Student: The target is salarin, a cysteine proteinase inhibitor protein from Channa argus: MEDSDLGNLDEASLDAQWEQWKITYKKKYNSPKEEAERRAIWEESMRRIVAHNKEAALGKHTFTMGMNHLGDLRPEEVCCGGLCVPKDGKRPSHPK

The starting nanobody, numbered sequentially along its chain, is: QVQLVESGGGLVQPGGSLRLSCAASGFPVSLYNMAWFRQAPGKEREGVSWLFSPFSDTTYVDSVKDRFTISRHNANNTVYLQMNMLKPEDTAIYYCAAESLLGGDRPYGEFDYWGQGTQVTVSS

A model of the two together, with the target as the first chain:
Amino acid sequence: MEDSDLGNLDEASLDAQWEQWKITYKKKYNSPKEEAERRAIWEESMRRIVAHNKEAALGKHTFTMGMNHLGDLRPEEVCCGGLCVPKDGKRPSHPK
Amino acid sequence: QVQLVESGGGLVQPGGSLRLSCAASGFPVSLYNMAWFRQAPGKEREGVSWLFSPFSDTTYVDSVKDRFTISRHNANNTVYLQMNMLKPEDTAIYYCAAESLLGGDRPYGEFDYWGQGTQVTVSS
Repeated sequence: MEDSDLGNLDEASLDAQWEQWKITYKKKYNSPKEEAERRAIWEESMRRIVAHNKEAALGKHTFTMGMNHLGDLRPEEVCCGGLCVPKDGKRPSHPK
Repeated sequence: QVQLVESGGGLVQPGGSLRLSCAASGFPVSLYNMAWFRQAPGKEREGVSWLFSPFSDTTYVDSVKDRFTISRHNANNTVYLQMNMLKPEDTAIYYCAAESLLGGDRPYGEFDYWGQGTQVTVSS
């Protein structure tokens, strides 16, 4: 019997982080369909953050990134109010 | 109260193996980035291995790649470092560290929580 938590890459950790993030930033969605769409955006953002932080661990950056309250927004939604996020998916140097 | 407690250090011959444990309390290890750092006498503390939540991605410094494996066991809220093919240059105090995934940018190496360390000595 193998311990499934050792070296675990499964969906359960991702689900737990999503729930914790929603609680932390008080996210409320109007339907299961909207929540699924927002979760997909959030996952993509989380993958970019992890990729950056892996590079930072190897000395390629002097800073690490965290997931903030804008993690479920599309790039065009972050541009509201005159600020824009590059379409290549990289987090800008400006706070989101 | 948050606490990280390392164990499993000791004296081992070159080529030997040790498994370090980092038992966490006060937060679930599955929701944090976890890392092992080490500090040899007279040297600065350096990162050794990282486990990035939520995808459980791992990264290792080149000097330990393919010899060390970081892993997580959520049921007992513990992170492990399996160290194989140990060399004298791996001799150090090993520290477990944890940081939240949430919030803005932060300087590299500023972890929220640190353990007290466990000594690993590799000598013939």

Tutor: All structures and binding effects here are computed predictions, not experimental findings.

Student: Does mutating the binder with Pro54→Asn, Thr59→Val and Tyr108→Trp improve, impair or maintain binding?

Tutor: It likely impairs it greatly, as no reliable complex is predicted. Originally, CDR2's Pro54 touches target Ser13, Leu14 and Met46, its Thr59 meets target Leu58, and CDR3's Tyr108 rests against target Ala56 and Ala57. No mutation can be blamed individually, and the starting design remains the incumbent.

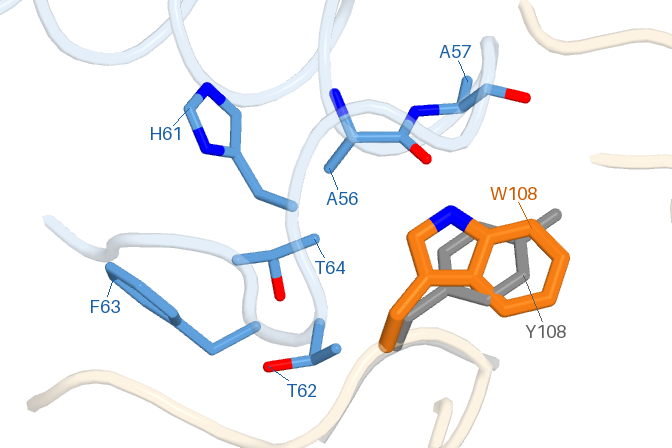
Binder Tyr108→Trp near target Ala56, Ala57 and Thr62, with the old side chain gray, the new one orange and target residues blue. In every panel, a dashed line is a polar contact in that particular model; some don't hold up in repeat predictions, and the text doesn't count them.

Student: Is Ser30→Ile an upgrade or a downgrade?

Tutor: A predicted upgrade, and the new incumbent. In CDR1, serine only grazes target Ser13, whereas isoleucine lies against it and adds a backbone hydrogen bond. The larger side chain may help seat the loop.

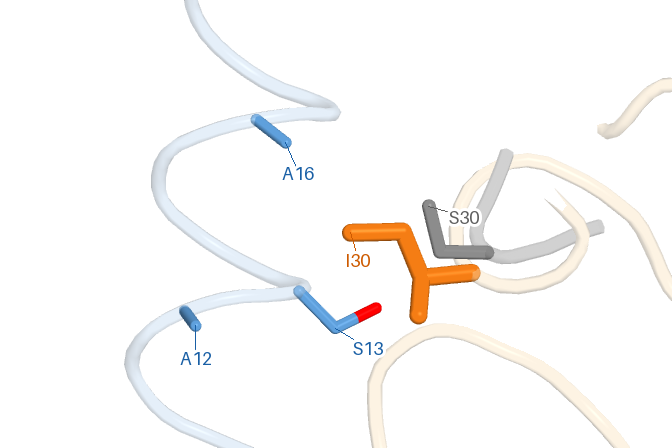
Binder Ser30→Ile near target Ala12, Ser13 and Ala16.

Student: What would you anticipate from Asn33→Arg, Asp57→Tyr and Leu101→Ile?

Tutor: A large predicted decline, so the incumbent stays. No dependable pose emerges. Tyrosine cannot keep binder Asp57's salt bridge to target Lys54, isoleucine reshapes a CDR3 contact with target Gln17 and Met46, and arginine adds bulk near target Asn53. Any of these could contribute.

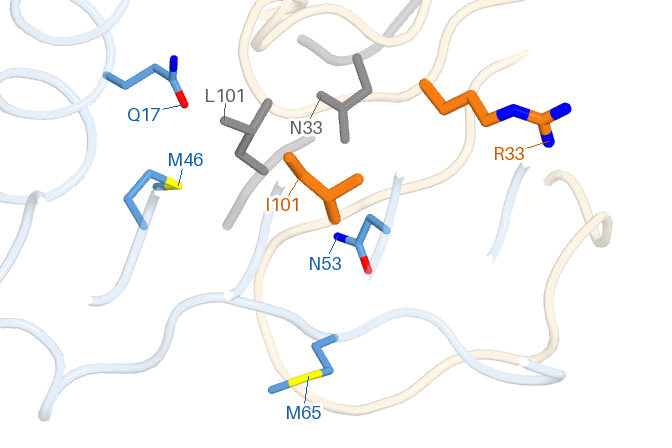
Binder Leu101→Ile and Asn33→Arg with target Gln17, Met46 and Asn53.

Student: What is your estimate for Pro54→Tyr with Gly103→Leu?

Tutor: Predicted binding is severely impaired, and both are dropped. Binder Pro54 fits against target Leu14 and Met46, while the backbone of CDR3's Gly103 hydrogen-bonds to target Tyr25 and Met67. Larger residues may crowd either site, but there is no trustworthy structure to show it.

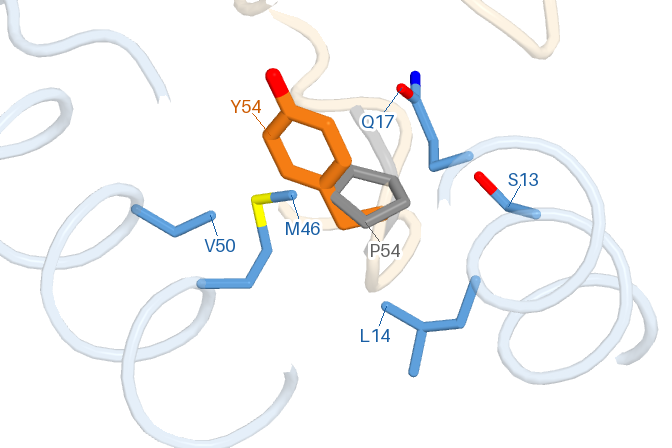
Binder Pro54→Tyr near target Ser13, Leu14 and Met46.

Student: Is Pro54→Ala with Leu101→Phe a step up or down?

Tutor: A step up in the predictions, and both are kept. Binder Phe101 retains leucine's contacts with target Gln17 and Met46 and its backbone bond to Met67, while adding packing against Trp21 and Met67. A ring plausibly suits this aromatic, methionine-rich patch. Binder Ala54 keeps only target Met46, and the backbones of binder Ile30 and Ser53 gain bonds to target Gln17 as some other contacts lapse. The credit belongs to the pair.

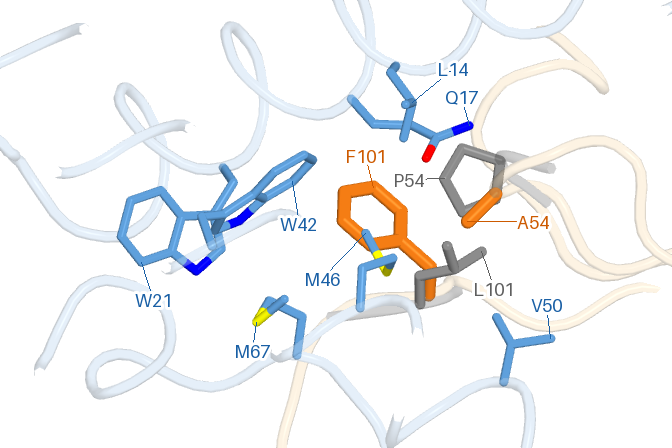
Binder Leu101→Phe and Pro54→Ala with target Gln17, Trp21, Met46 and Met67.

Student: What would you expect from Tyr108→Phe?

Tutor: Essentially no predicted change, so the incumbent stands. Either ring lies against target Ala56 and Ala57, and the backbone bond to target Thr62 persists. The hydroxyl appears dispensable.

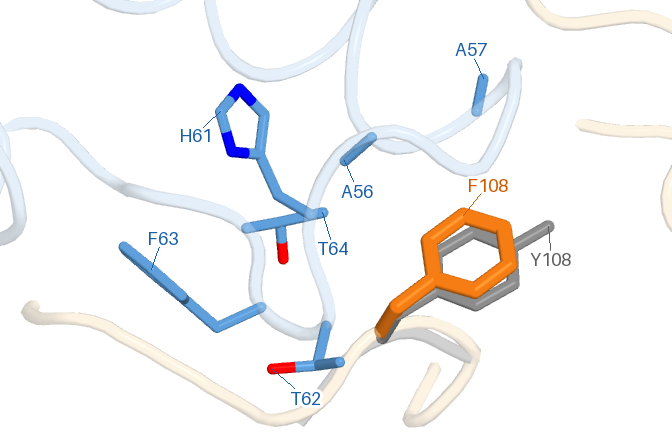
Binder Tyr108→Phe near target Ala56, Ala57, Thr62 and Thr64.

Student: Do Leu31→Ser, Phe101→Leu and Arg106→Phe improve, impair or maintain binding?

Tutor: They are predicted to impair it heavily, and none is kept. Serine could give up Leu31's packing along the target helix at Ala16, Gln17 and Gln20, and leucine removes the ring that reaches target Trp21. Binder Arg106 holds target Thr64 through its backbone. With no credible pose, the cause stays uncertain.

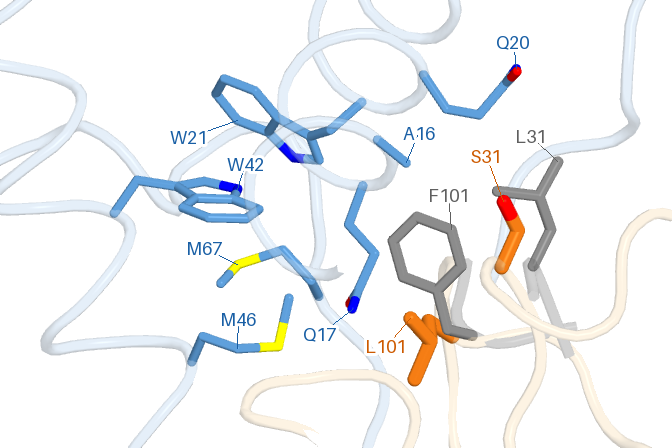
Binder Phe101→Leu and Leu31→Ser with target Ala16, Gln17, Gln20 and Trp21.

Student: Upgrade or downgrade for Ser100→Asp?

Tutor: A computed downgrade, so serine stays. Neither residue at this CDR3 position steadily touches the target, but neighboring Phe101 loses contact with target Trp21. The added charge may disturb the loop's shape.

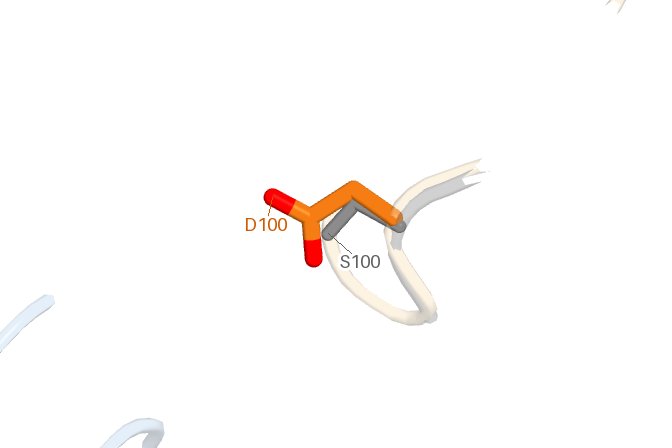
Binder Ser100→Asp, with no target residue close enough to draw.

Student: What should follow from Leu102→Tyr and Tyr108→Leu?

Tutor: A steep predicted decline, leaving the incumbent in place. Binder Leu102 nestles against target Trp21 and Thr24. Tyrosine trades Thr24 for target Gln20 and hydrogen-bonds to Gln17, while binder Phe101 loses Trp21. Binder Leu108 also gives up target Ala57 and Thr64. The new hydrogen bonds apparently cannot offset the disrupted packing.

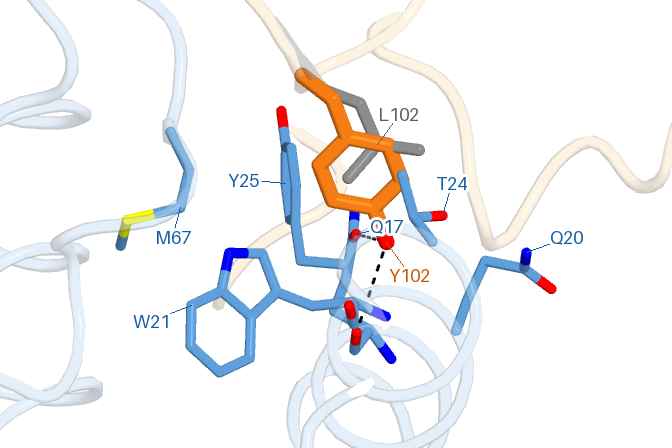
Binder Leu102→Tyr near target Gln17, Gln20, Trp21 and Thr24.

Student: How would you estimate Leu31→Met with Phe55→Tyr?

Tutor: They likely maintain binding, by prediction, and the incumbent stays. Methionine covers the same target residues as leucine. In CDR2, tyrosine keeps target Leu14, Met46 and Arg47 but loses Val50. Both sites seem to accept similar side chains.

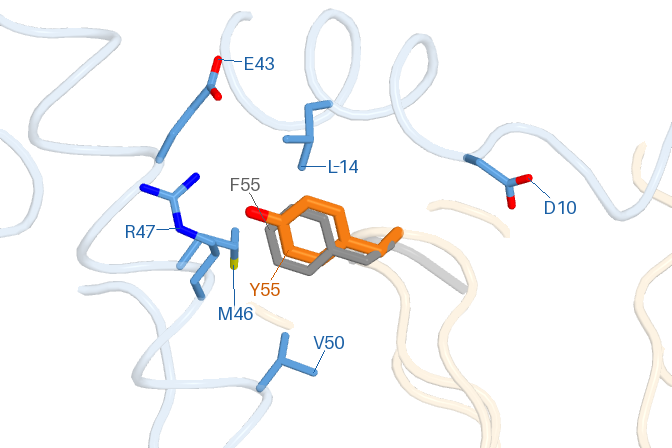
Binder Phe55→Tyr near target Leu14, Met46, Arg47 and Val50.

Student: Is Ile30→Ser with Phe55→Gly an upgrade or a downgrade?

Tutor: A modelled downgrade, and neither is kept. Serine undoes an earlier gain, barely reaching target Ser13 and Gln17. Glycine removes the ring covering target Leu14, Met46, Arg47 and Val50, a largely hydrophobic surface. Both losses plausibly matter.

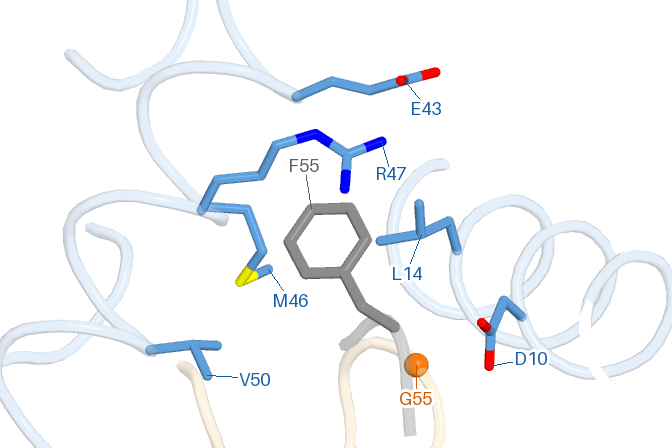
Binder Phe55→Gly near target Leu14, Met46, Arg47 and Val50.

Student: What do you anticipate for Ala54→Pro and Ser56→Gly?

Tutor: A large decline in predicted binding, so both are discarded. Proline touches more of the target, yet binder Ser53 loses its backbone bonds to target Ser13 and Gln17. Glycine also removes Ser56's hydrogen bond to target Asp10. Proline's rigidity may hold CDR2 less favorably, though this round does not isolate it.

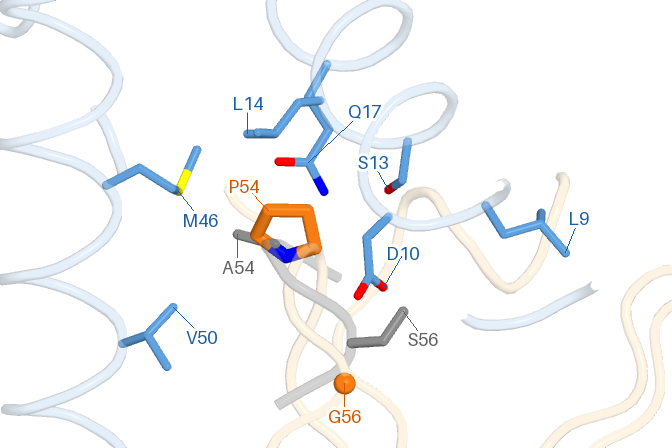
Binder Ala54→Pro and Ser56→Gly with target Asp10, Ser13, Gln17 and Met46.

Student: Does Gly103→Ile improve, impair or maintain binding?

Tutor: It is expected to impair it sharply, so glycine stays. The backbone bonds to target Tyr25 and Met67 give way to one with target Gly66. In this design, isoleucine's bulk seems to shift the loop along the target.

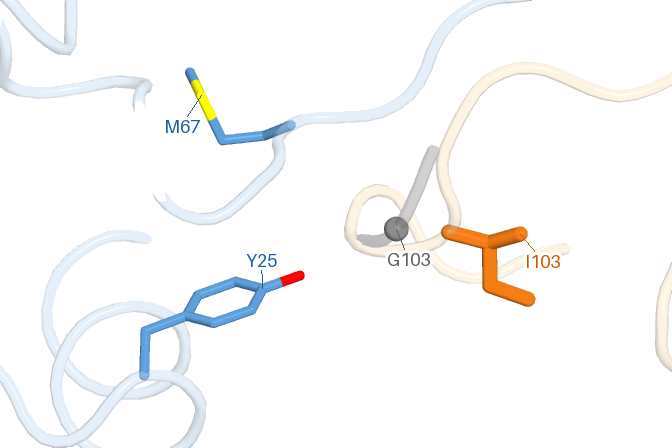
Binder Gly103→Ile near target Tyr25 and Met67.

Student: Are Val29→Ile, Glu99→Ile and Tyr108→Phe a step up or down?

Tutor: A predicted step up, and all three enter the incumbent. Binder residue 29 still makes no steady contact, residue 99 still only brushes target Thr64, and Phe108, neutral earlier by itself, keeps similar contacts. Framework Arg72 gains a salt bridge to target Asp10, but the mutated residues' own contacts do not explain the gain.

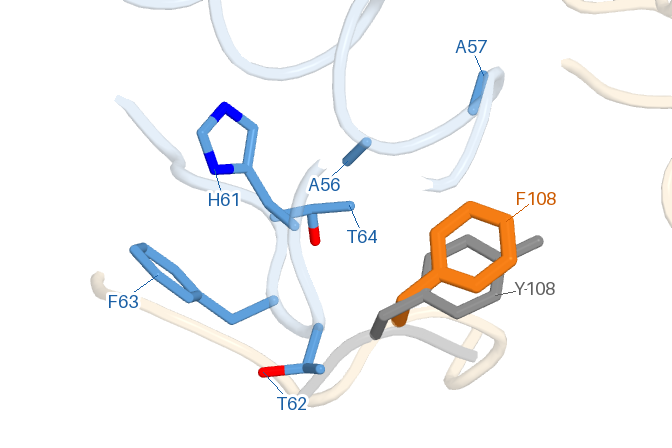
Binder Tyr108→Phe near target Ala56, Ala57 and Thr62.

Student: What would Ser53→Thr, Ser56→Phe and Gly103→Val bring?

Tutor: Essentially no computed change, and they are not adopted. Binder Thr53 hydrogen-bonds to target Ser13 and Gln17, and Phe56 spreads over target Asn8, Leu9, Asp10 and Ser13. However, binder Val103 loses the backbone bond to target Met67, and Arg72's salt bridge disappears. Gains and losses may cancel.

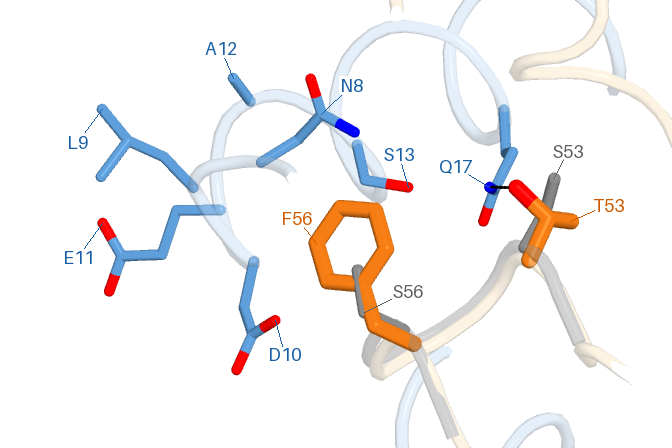
Binder Ser56→Phe and Ser53→Thr with target Asn8, Leu9, Asp10, Ser13 and Gln17.

Student: What is your estimate for Phe108→Gly?

Tutor: Predicted binding is maintained, and the incumbent stands. The ring's contacts with target Ala56, Ala57 and Thr62 vanish, as does binder Arg72's salt bridge, but the backbone bond to Thr62 survives. Neither ring nor bridge seems essential here.

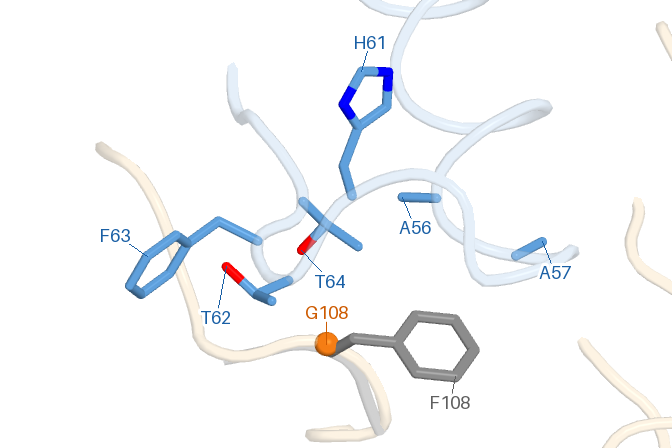
Binder Phe108→Gly near target Ala56, Ala57 and Thr62.

Student: Is Ser56→Gly with Gly103→Thr an upgrade or a downgrade?

Tutor: Neither; it is a predicted sideways move and is not kept. Binder residue 56 only skims target Asp10 either way. Thr103 bonds to target Gly66 instead of Met67, as isoleucine does, without a similar penalty. Its smaller, polar side chain or the changed background may explain the difference.

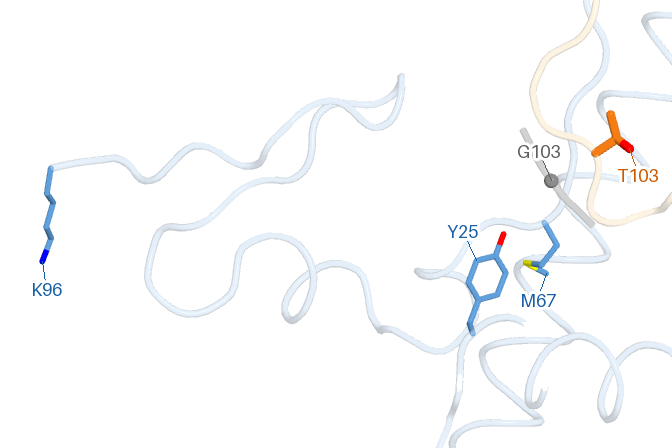
Binder Gly103→Thr near target Tyr25, Met67 and Lys96.

Student: What would you anticipate from Ala54→Pro, Asp105→Gly and Phe108→Gly?

Tutor: A predicted decline, so the incumbent holds. Proline again adds contacts, including a backbone bond to target Asp10, while CDR3 loses Asp105's packing against target Phe63 and the ring at 108. Since Phe108→Gly alone is neutral, suspicion falls on the other mutations, or on extra glycines jointly loosening the loop.

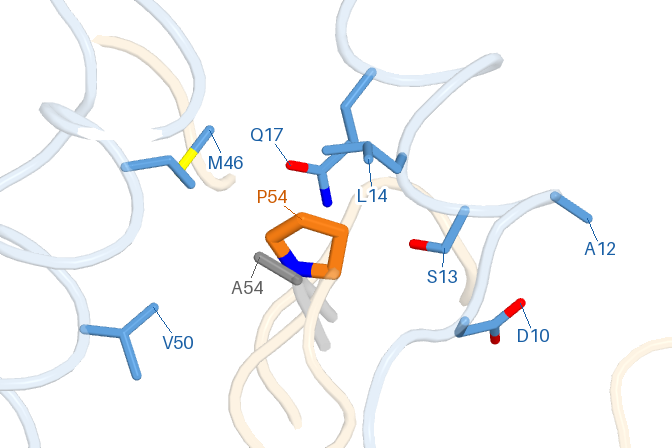
Binder Ala54→Pro near target Asp10, Ser13, Leu14, Gln17 and Met46.

Student: Which design comes out best?

Tutor: The one carrying Val29→Ile, Ser30→Ile, Pro54→Ala, Glu99→Ile, Leu101→Phe and Tyr108→Phe. It has a confidently modelled interface and is predicted to bind far better than the start: QVQLVESGGGLVQPGGSLRLSCAASGFPIILYNMAWFRQAPGKEREGVSWLFSAFSDTTYVDSVKDRFTISRHNANNTVYLQMNMLKPEDTAIYYCAAISFLGGDRPFGEFDYWGQGTQVTVSS

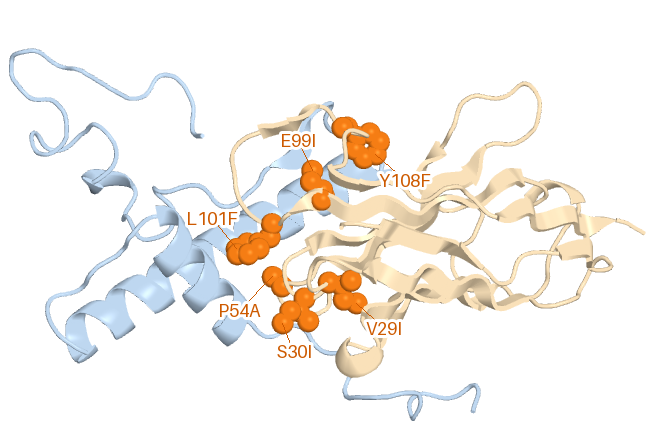
The whole final complex, with the target pale blue, the binder pale orange and side chains that differ from the start as orange spheres.

Student: So what does this target want from a binder?

Tutor: The predictions favor hydrophobic packing against its helices. In CDR3, that means Phe101 against target Trp21, Met46 and the nearby loop residue Met67, with Leu102 beside target Trp21 and Thr24. In CDR2, they favor a ring at 55 over target Leu14 and Met46, and probably a small alanine at 54. In CDR1, they favor isoleucine at 30 and leucine or methionine at 31. Binder Phe52 and Asp57 also meet target Val50 and Lys54, with Asp57 forming a salt bridge, though neither is tested alone.

The favored designs also pair CDR3's backbone with target Thr62, Thr64 and Met67. Glycine is the safest choice at binder position 103, although valine and threonine pass in combinations, and the ring at 108 is optional. The predictions argue against isoleucine at 103 and aspartate at 100 and, less directly, against tyrosine at 102 or restoring proline at 54. Extra contacts alone do not ensure better predicted binding, especially when existing packing or backbone bonds are lost.